# Nanobody variants against a PadR-family transcription regulator

The target was a bacterial protein containing the N-terminal domain of a PadR transcription regulator. Its binding site lay mainly on β-strands, bordered by loop and helix residues.

Target sequence: MNKEMLKGTIDLLILSVLKEEDNYGYQISKNITDKSDETFEIQEATLYLALKRLEKQGCIEAYWGEKTHGGKRKYYHIMDQGIKQLDGMKRDFQSLSEVVQRFM

Starting nanobody sequence: QVQLVESGGGLVQPGGSLRLSCAASGFTFKDYAMTWVRQAPGKGPEWIATIWPSGSTDYADSTKGRFTISRDNAKNTLYLQMTSLKPEDTALYYCARGGPGRRGPLYFDYRGPGTQVTVSS

The predicted pose of the binder on its target:
């Protein structure tokens, strides 16, 4: 997969998970793996870089929340900028898919 | 131990202004999202605004443009500046540690006892 396409695909999946509810890193990765029927495994380092990128872009905000067994857990929340970006990514993906289908 | 104590409530006329404060202690205030919530008698809690650790803010439609959330991390204090107050703004206002969820219940682990705001002639 092209490096830029892979990066955009991961970002789309992360924002899609966060649009449903705030979540933390491990659970975001697990949701993506489960929903792709384990076809899509995201390494921890790759997920972390994507989360930092989305934060820098203003698409998500990080905050601490309570953990079930004590301690604290870093949660992420999708911002309005992130929702707008997700909608654009979905549209771009749909358009690309339609073009590619014409050559298959 | 986490403590949140609100102040600044009171009786105010329609069209008036009020500034609420929330003093926080027992945690690293700057690292947490902080939220104002209100609850009128016999009604469920209503999210008002959240300020994130980055300083970014988010507002409910019902109060957008009239209320301003802010924080002073040096003083461990959260603020809500309210203007153009209406009788329907009458409620118990409390601060909470955490942010709003997109679906389901509000995600707060601690809240204060609240300060009453009454908007009446």
């Amino acid at each position: 997969m092209n490096k830029e396409m892979l990066k955009g695909t991961i970002d789309l999946l992360i924002l899609s998970v966060l649009k449903e509810e705030d979540n933390y890193g491990y659970q975001i990765s697990k949701n993506i793996t489960d929903k792709s029927d384990e076809t899509f495994e995201i390494q921890e380092a790759t997920l972390y870089l994507a989360l930092k990128r989305l934060e820098k872009q203003g698409c998500i905000e990080a905050y601490w929340g309570e953990k079930t067994h004590g301690g604290k857990r870093k949660y992420y929340h999708i911002m309005d900028q992130g929702i707008k970006q997700l909608d654009g990514m979905k549209r771009d993906f749909q358009s690309l898919s339609e073009v590619v289908q014409r050559f298959m | 131990q986490v403590q949140l104590v609100e102040s600044g409530g009171g009786l105010v006329q329609p069209g008036g202004s009020l500034r609420l404060s929330c003093a926080a202690s027992g945690f690293t205030f700057k690292d947490y999202a902080m939220t104002w919530v209100r609850q009128a008698p016999g009604k469920g809690p209503e999210w008002i605004a959240t300020i994130w650790p980055s300083g970014s803010t988010d507002y409910a439609d019902s109060t957008k443009g009239r209320f301003t959330i802010s924080r002073d991390n040096a003083k461990n204090t959260l603020y809500l500046q309210m203007t153009s107050l209406k009788p329907e703004d009458t409620a118990l206002y409390y601060c909470a540690r955490g942010g709003p969820g997109r679906r389901g219940p509000l995600y707060f682990d601690y809240r204060g006892p609240g300060t009453q705001v009454t908007v009446s002639s």

Numbering is sequential along each chain and follows no antibody scheme. The target's strands presented aromatic Y63, W64, Y75 and H77 among charged E61, E66 and K72, with E21, D22, K67 and M79 in adjoining loops. All structures and binding outcomes here were computed, and no affinity was measured.

## Step 1. Y32->N/S56->D/R102->H

In the starting binder, Y32 (CDR1) rested against target W64, S56 (CDR2) hydrogen-bonded to target E61, and R102 (CDR3) contacted target H77 and I78. Predicted binding was weaker, so the starting design was retained. The variant could not be placed reliably, although an aspartate near target E61 might be repelled.

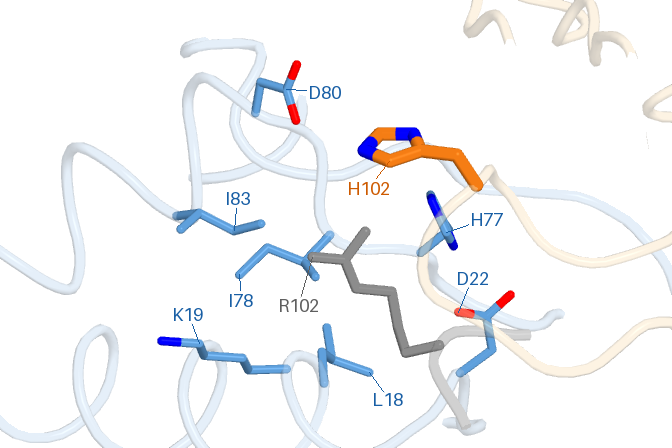
R102->H overlaid on the earlier pose near target H77 and I78, with the old side chain gray, the new one orange and target residues blue. Here and below, any dashes link polar atoms that lie close in one sampled model; the discussion ignores those that don't recur across predictions.

## Step 2. W52->F

Binder W52 in CDR2 lay against target E61, Y63, H77 and M79. The replacement made predicted binding much stronger, giving a new best design so far. Phenylalanine kept those neighbors, binder Y32 and D58 gained hydrogen bonds to target K72 and H77 respectively, and binder P100 met target Y63. The smaller ring probably let the surrounding loops settle better.

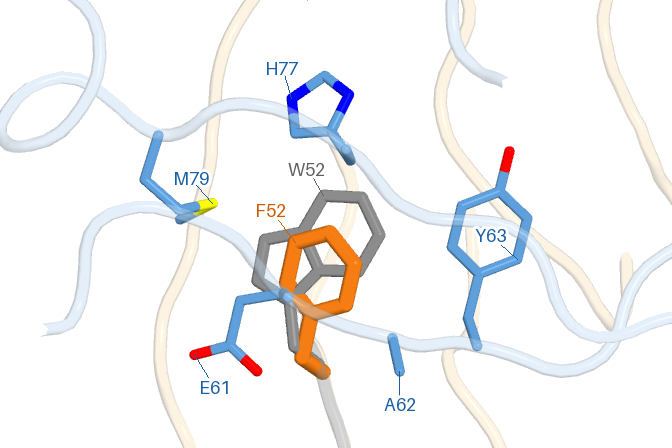
W52->F among target E61, Y63, H77 and M79.

## Step 3. F52->L/S56->N/P105->G

Binder F52 occupied the patch around target Y63, S56 hydrogen-bonded to target E61, and P105 (CDR3) grazed target E21. Predicted binding was much weaker, and the variant was dropped. Leucine reached the same patch and asparagine kept the bond, but glycine made no lasting contact. Binder Y32 lost its bond to target K72 and P100 left target Y63, suggesting a poorer overall fit.

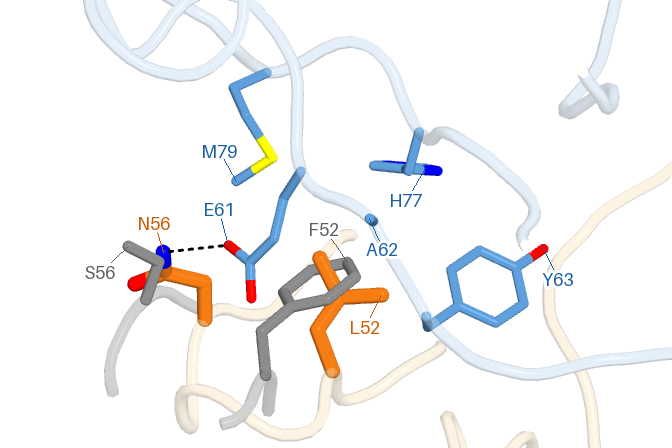
F52->L/S56->N near target E61, Y63, H77 and M79.

## Step 4. Y107->H

In CDR3, binder Y107 hydrogen-bonded to target E21 and touched target D22, Y63 and Y75. Histidine gave much weaker predicted binding and was not adopted at this step. Of those partners it retained only Y75, and binder S56 lost its bond to target E61. These losses apparently outweighed new backbone bonds elsewhere.

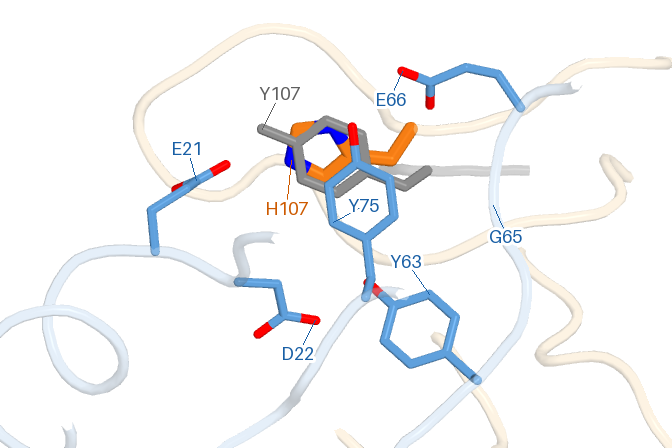
Y107->H beside target E21, D22, Y63 and Y75.

## Step 5. F52->G

This replacement removed the binder ring lying against target E61, Y63, H77 and M79. Predicted binding became much weaker, so F52 stayed. No reliable pose emerged, but glycine would plausibly leave this patch uncovered.

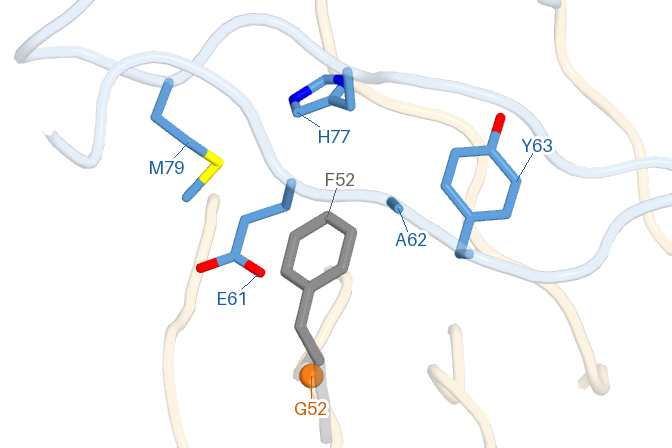
F52->G overlaid on the earlier pose near target E61, Y63, H77 and M79.

## Step 6. S56->N/P105->G/Y107->H

Binder S56 bonded to target E61, P105 brushed target E21, and Y107 spanned target E21, D22, Y63 and Y75. Together the replacements gave stronger predicted binding, and all entered the best design so far.

Binder N56 held the bond to target E61, while G105 had no stable partner. Binder H107 lay against target Y63 and Y75 and hydrogen-bonded to target E66. Each replacement had already appeared in a weaker variant, so the benefit seemed to depend on context.

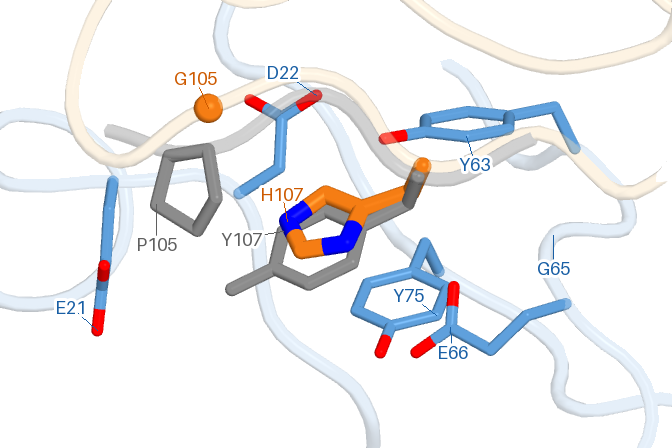
Y107->H/P105->G near target E21, Y63, E66 and Y75.

## Step 7. D31->L/Y32->G/T57->A

Binder Y32 leaned on target W64 and hydrogen-bonded to target K72, whereas binder D31 and T57 only skimmed target W64 and M79 respectively. The variant was rejected, with much weaker predicted binding. Leucine gained packing and a backbone bond with target W64, but glycine scarcely reached that residue, and alanine remained peripheral. Loss of the tyrosine was a likely cause, though it was not isolated.

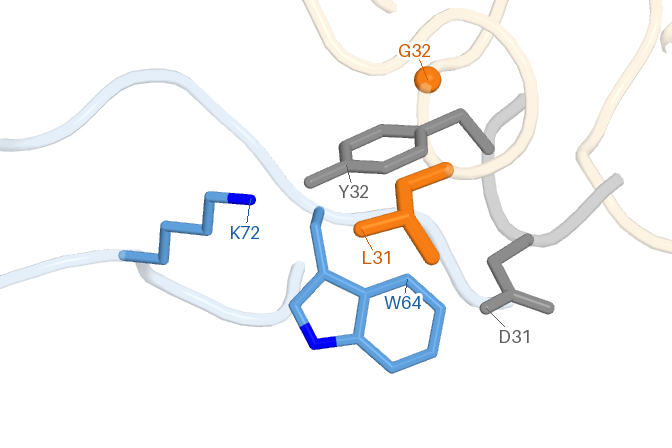
D31->L/Y32->G beside target W64 and K72.

## Step 8. F52->Y

This replacement added a hydroxyl to the binder ring facing target E61, Y63, H77 and M79. Predicted binding was much weaker, and phenylalanine remained. Tyrosine had the same neighbors, but contacts elsewhere rearranged, and binder K64 lost a salt bridge to target D80. The hydroxyl may have been hard to accommodate, although the local contacts did not show why.

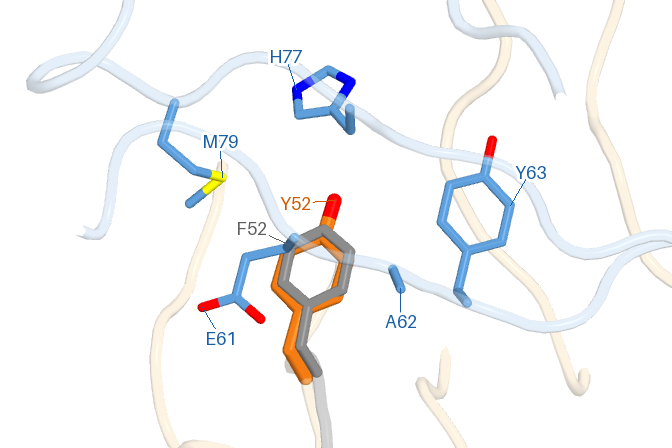
F52->Y among target E61, Y63, H77 and M79.

## Step 9. G105->P

Binder G105 had no persistent contact with the target. Restoring proline made predicted binding stronger and was carried forward. Proline only grazed target E21, but binder R103 and H107 gained packing against target K19 and E66 respectively, perhaps because CDR3 was stiffer.

This design differed from the step 4 variant only by S56->N, which indicated that asparagine was favored when histidine occupied position 107.

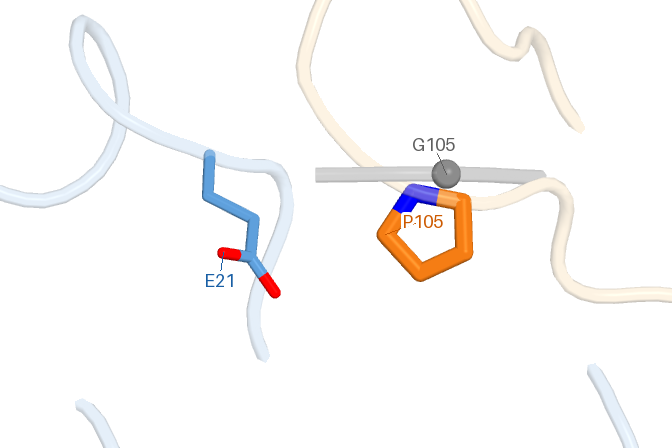
G105->P beside target E21.

## Step 10. P100->A/G101->R/H107->Y

Binder P100 sat against target Y63 and H77, G101 had no steady partner, and H107 hydrogen-bonded to target E66 and Y75. Much weaker predicted binding ruled this combination out. Alanine and arginine made only glancing contacts, while tyrosine bonded to the backbone of target D22 instead. Lost proline packing and lost histidine bonds could both have contributed.

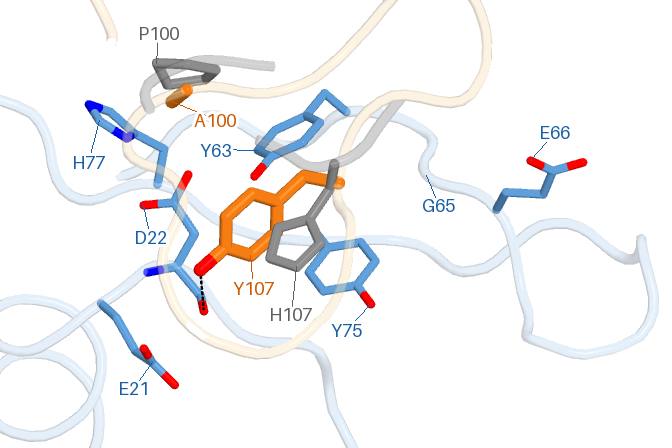
H107->Y/P100->A near target D22, Y63, E66, Y75 and H77.

## Step 11. F52->N

Binder F52 still covered target E61, Y63, H77 and M79. With asparagine there, predicted binding was much weaker, and the replacement was discarded. The pose was uncertain, but a small polar amide was probably a poor substitute for a nonpolar ring.

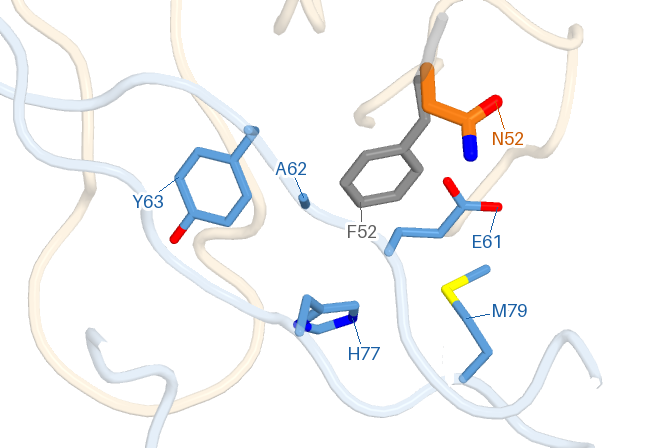
F52->N overlaid on the earlier pose near target Y63, H77 and M79.

## Step 12. F52->R/R103->G/H107->Y

Binder F52 covered the target's Y63 patch, R103 bonded to the backbone of target K19 and D22, and H107 engaged target E66 and Y75. Predicted binding was much weaker, leaving the best design so far unchanged. In a shifted pose, arginine formed a salt bridge with target D22, glycine lost contact, and tyrosine merely rested against target E66. Binder Y32, N56 and D58 lost their hydrogen bonds, a disruption the new contacts apparently could not offset.

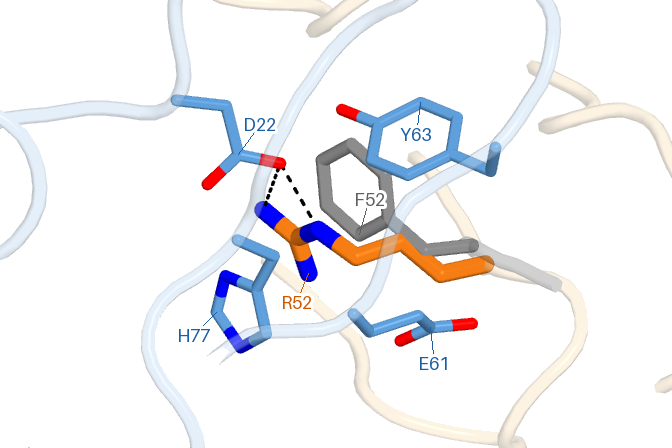
F52->R near target D22, E61, Y63 and H77, with the old binder overlaid on the new pose.

## Step 13. Y110->E

Binder Y110 in CDR3 lay along target K67 and hydrogen-bonded to it. Predicted binding was essentially unchanged, and tyrosine was kept. Glutamate formed a salt bridge with the same lysine, apparently an even trade.

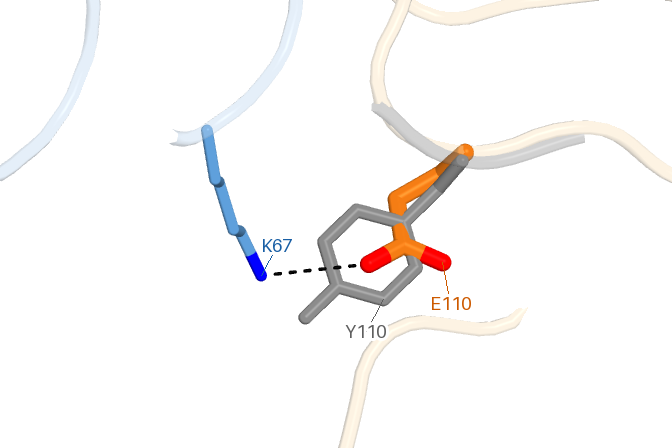
Y110->E beside target K67.

## Step 14. P53->E/P105->G/H107->F

Binder P53 (CDR2) and P105 lightly touched target A62 and E21 respectively, while H107 bonded to target E66 and Y75. The combination showed much weaker predicted binding and was set aside. Neither glutamate nor glycine held a contact, and phenylalanine lay against target D22, Y63 and Y75 without hydrogen bonds. Those missing bonds and looser loops were plausible causes.

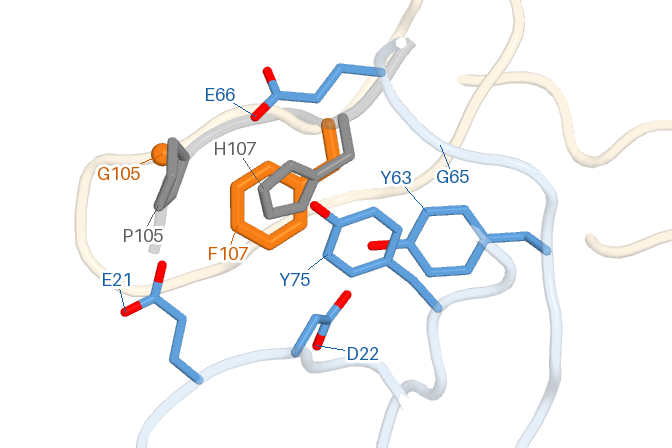
H107->F/P105->G near target E21, D22, Y63, E66 and Y75.

## Step 15. H107->P

Binder H107 both touched and hydrogen-bonded to target E66 and Y75. Proline made predicted binding much weaker and was not retained. It contacted target Y63 and Y75, but its side chain could not hydrogen-bond, which probably contributed.

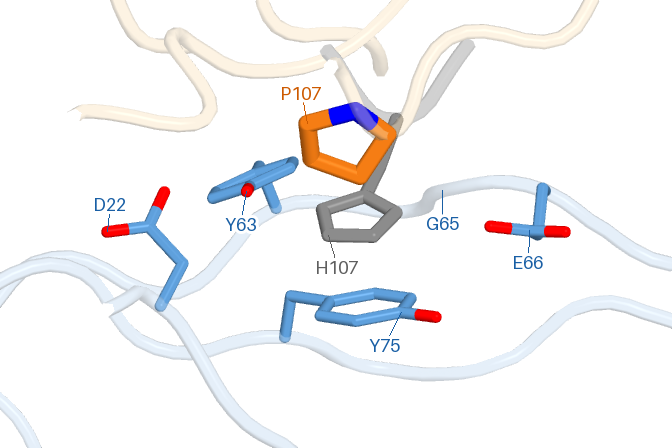
H107->P beside target Y63, E66 and Y75.

## Step 16. P53->E/G101->R/H107->D

Binder P53 skimmed target A62, G101 lacked a stable contact, and H107 engaged target E66 and Y75. Predicted binding was weaker, so none of the replacements was kept. Glutamate found no partner, while arginine formed a salt bridge with target E21 and touched target Y75. Aspartate sat close to target E66, where repulsion may have outweighed those gains.

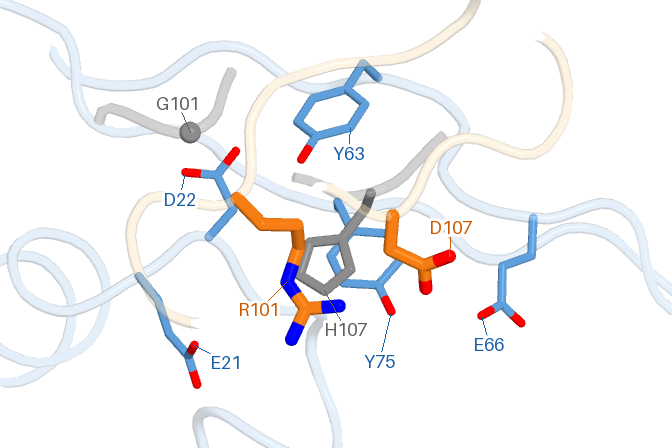
H107->D/G101->R near target E21, E66 and Y75, with the old binder overlaid on the new pose.

## Step 17. H107->N

An amide replaced the binder ring that bonded to target E66 and Y75. The result was weaker predicted binding, and histidine stayed. Asparagine bonded to target Y63 and the backbone of target E66, while binder R103 lost its packing against target K19. Polarity alone apparently did not reproduce histidine's fit.

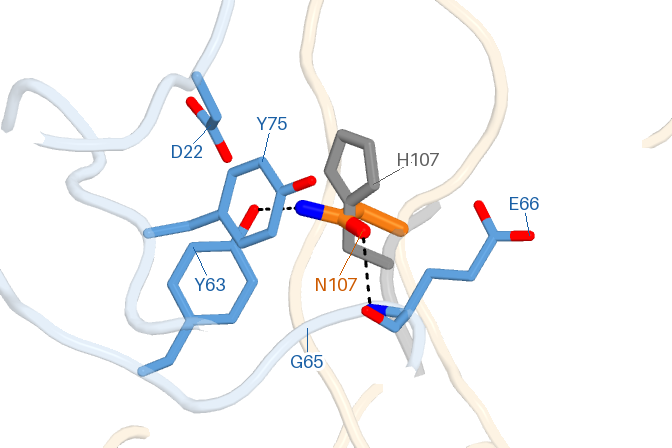
H107->N near target Y63, G65, E66 and Y75.

## The final design and what the target favors

The best design overall came from step 9. It carried W52->F/S56->N/Y107->H, had a confidently modelled interface, and showed much stronger predicted binding than the start.

Final sequence: QVQLVESGGGLVQPGGSLRLSCAASGFTFKDYAMTWVRQAPGKGPEWIATIFPSGNTDYADSTKGRFTISRDNAKNTLYLQMTSLKPEDTALYYCARGGPGRRGPLHFDYRGPGTQVTVSS

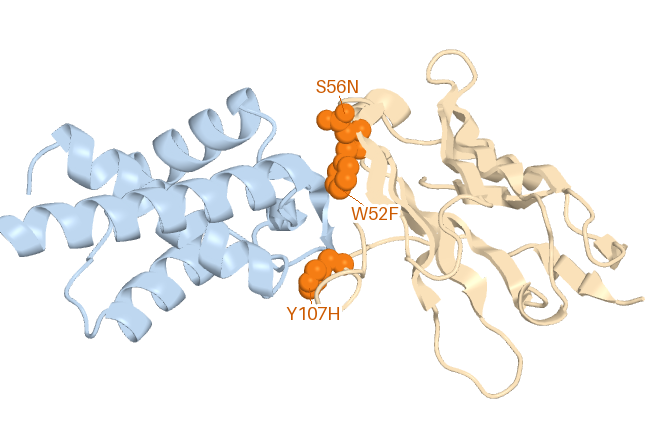
The final complex, with the target pale blue, the binder pale orange and side chains that differ from the start as orange spheres.

The predictions most clearly favored phenylalanine at binder position 52, against target E61, Y63, H77 and M79. They favored histidine at 107, bonded to target E66 and Y75, provided that asparagine at 56 accompanied it opposite target E61. Proline was preferred to glycine at 105 despite making little contact.

Supporting contacts came from binder Y32 at target W64 and K72, binder P100 at target Y63 and H77, and binder R103 at target K19 and D22, although none was replaced alone. Binder S54 and D58 added hydrogen bonds, and position 110 accepted either tyrosine or glutamate opposite target K67.

The predictions disfavored a larger, more polar or absent side chain at binder position 52, and proline or asparagine in place of H107. Combined replacements also suggested, less firmly, avoiding acidic residues facing target E61 or E66.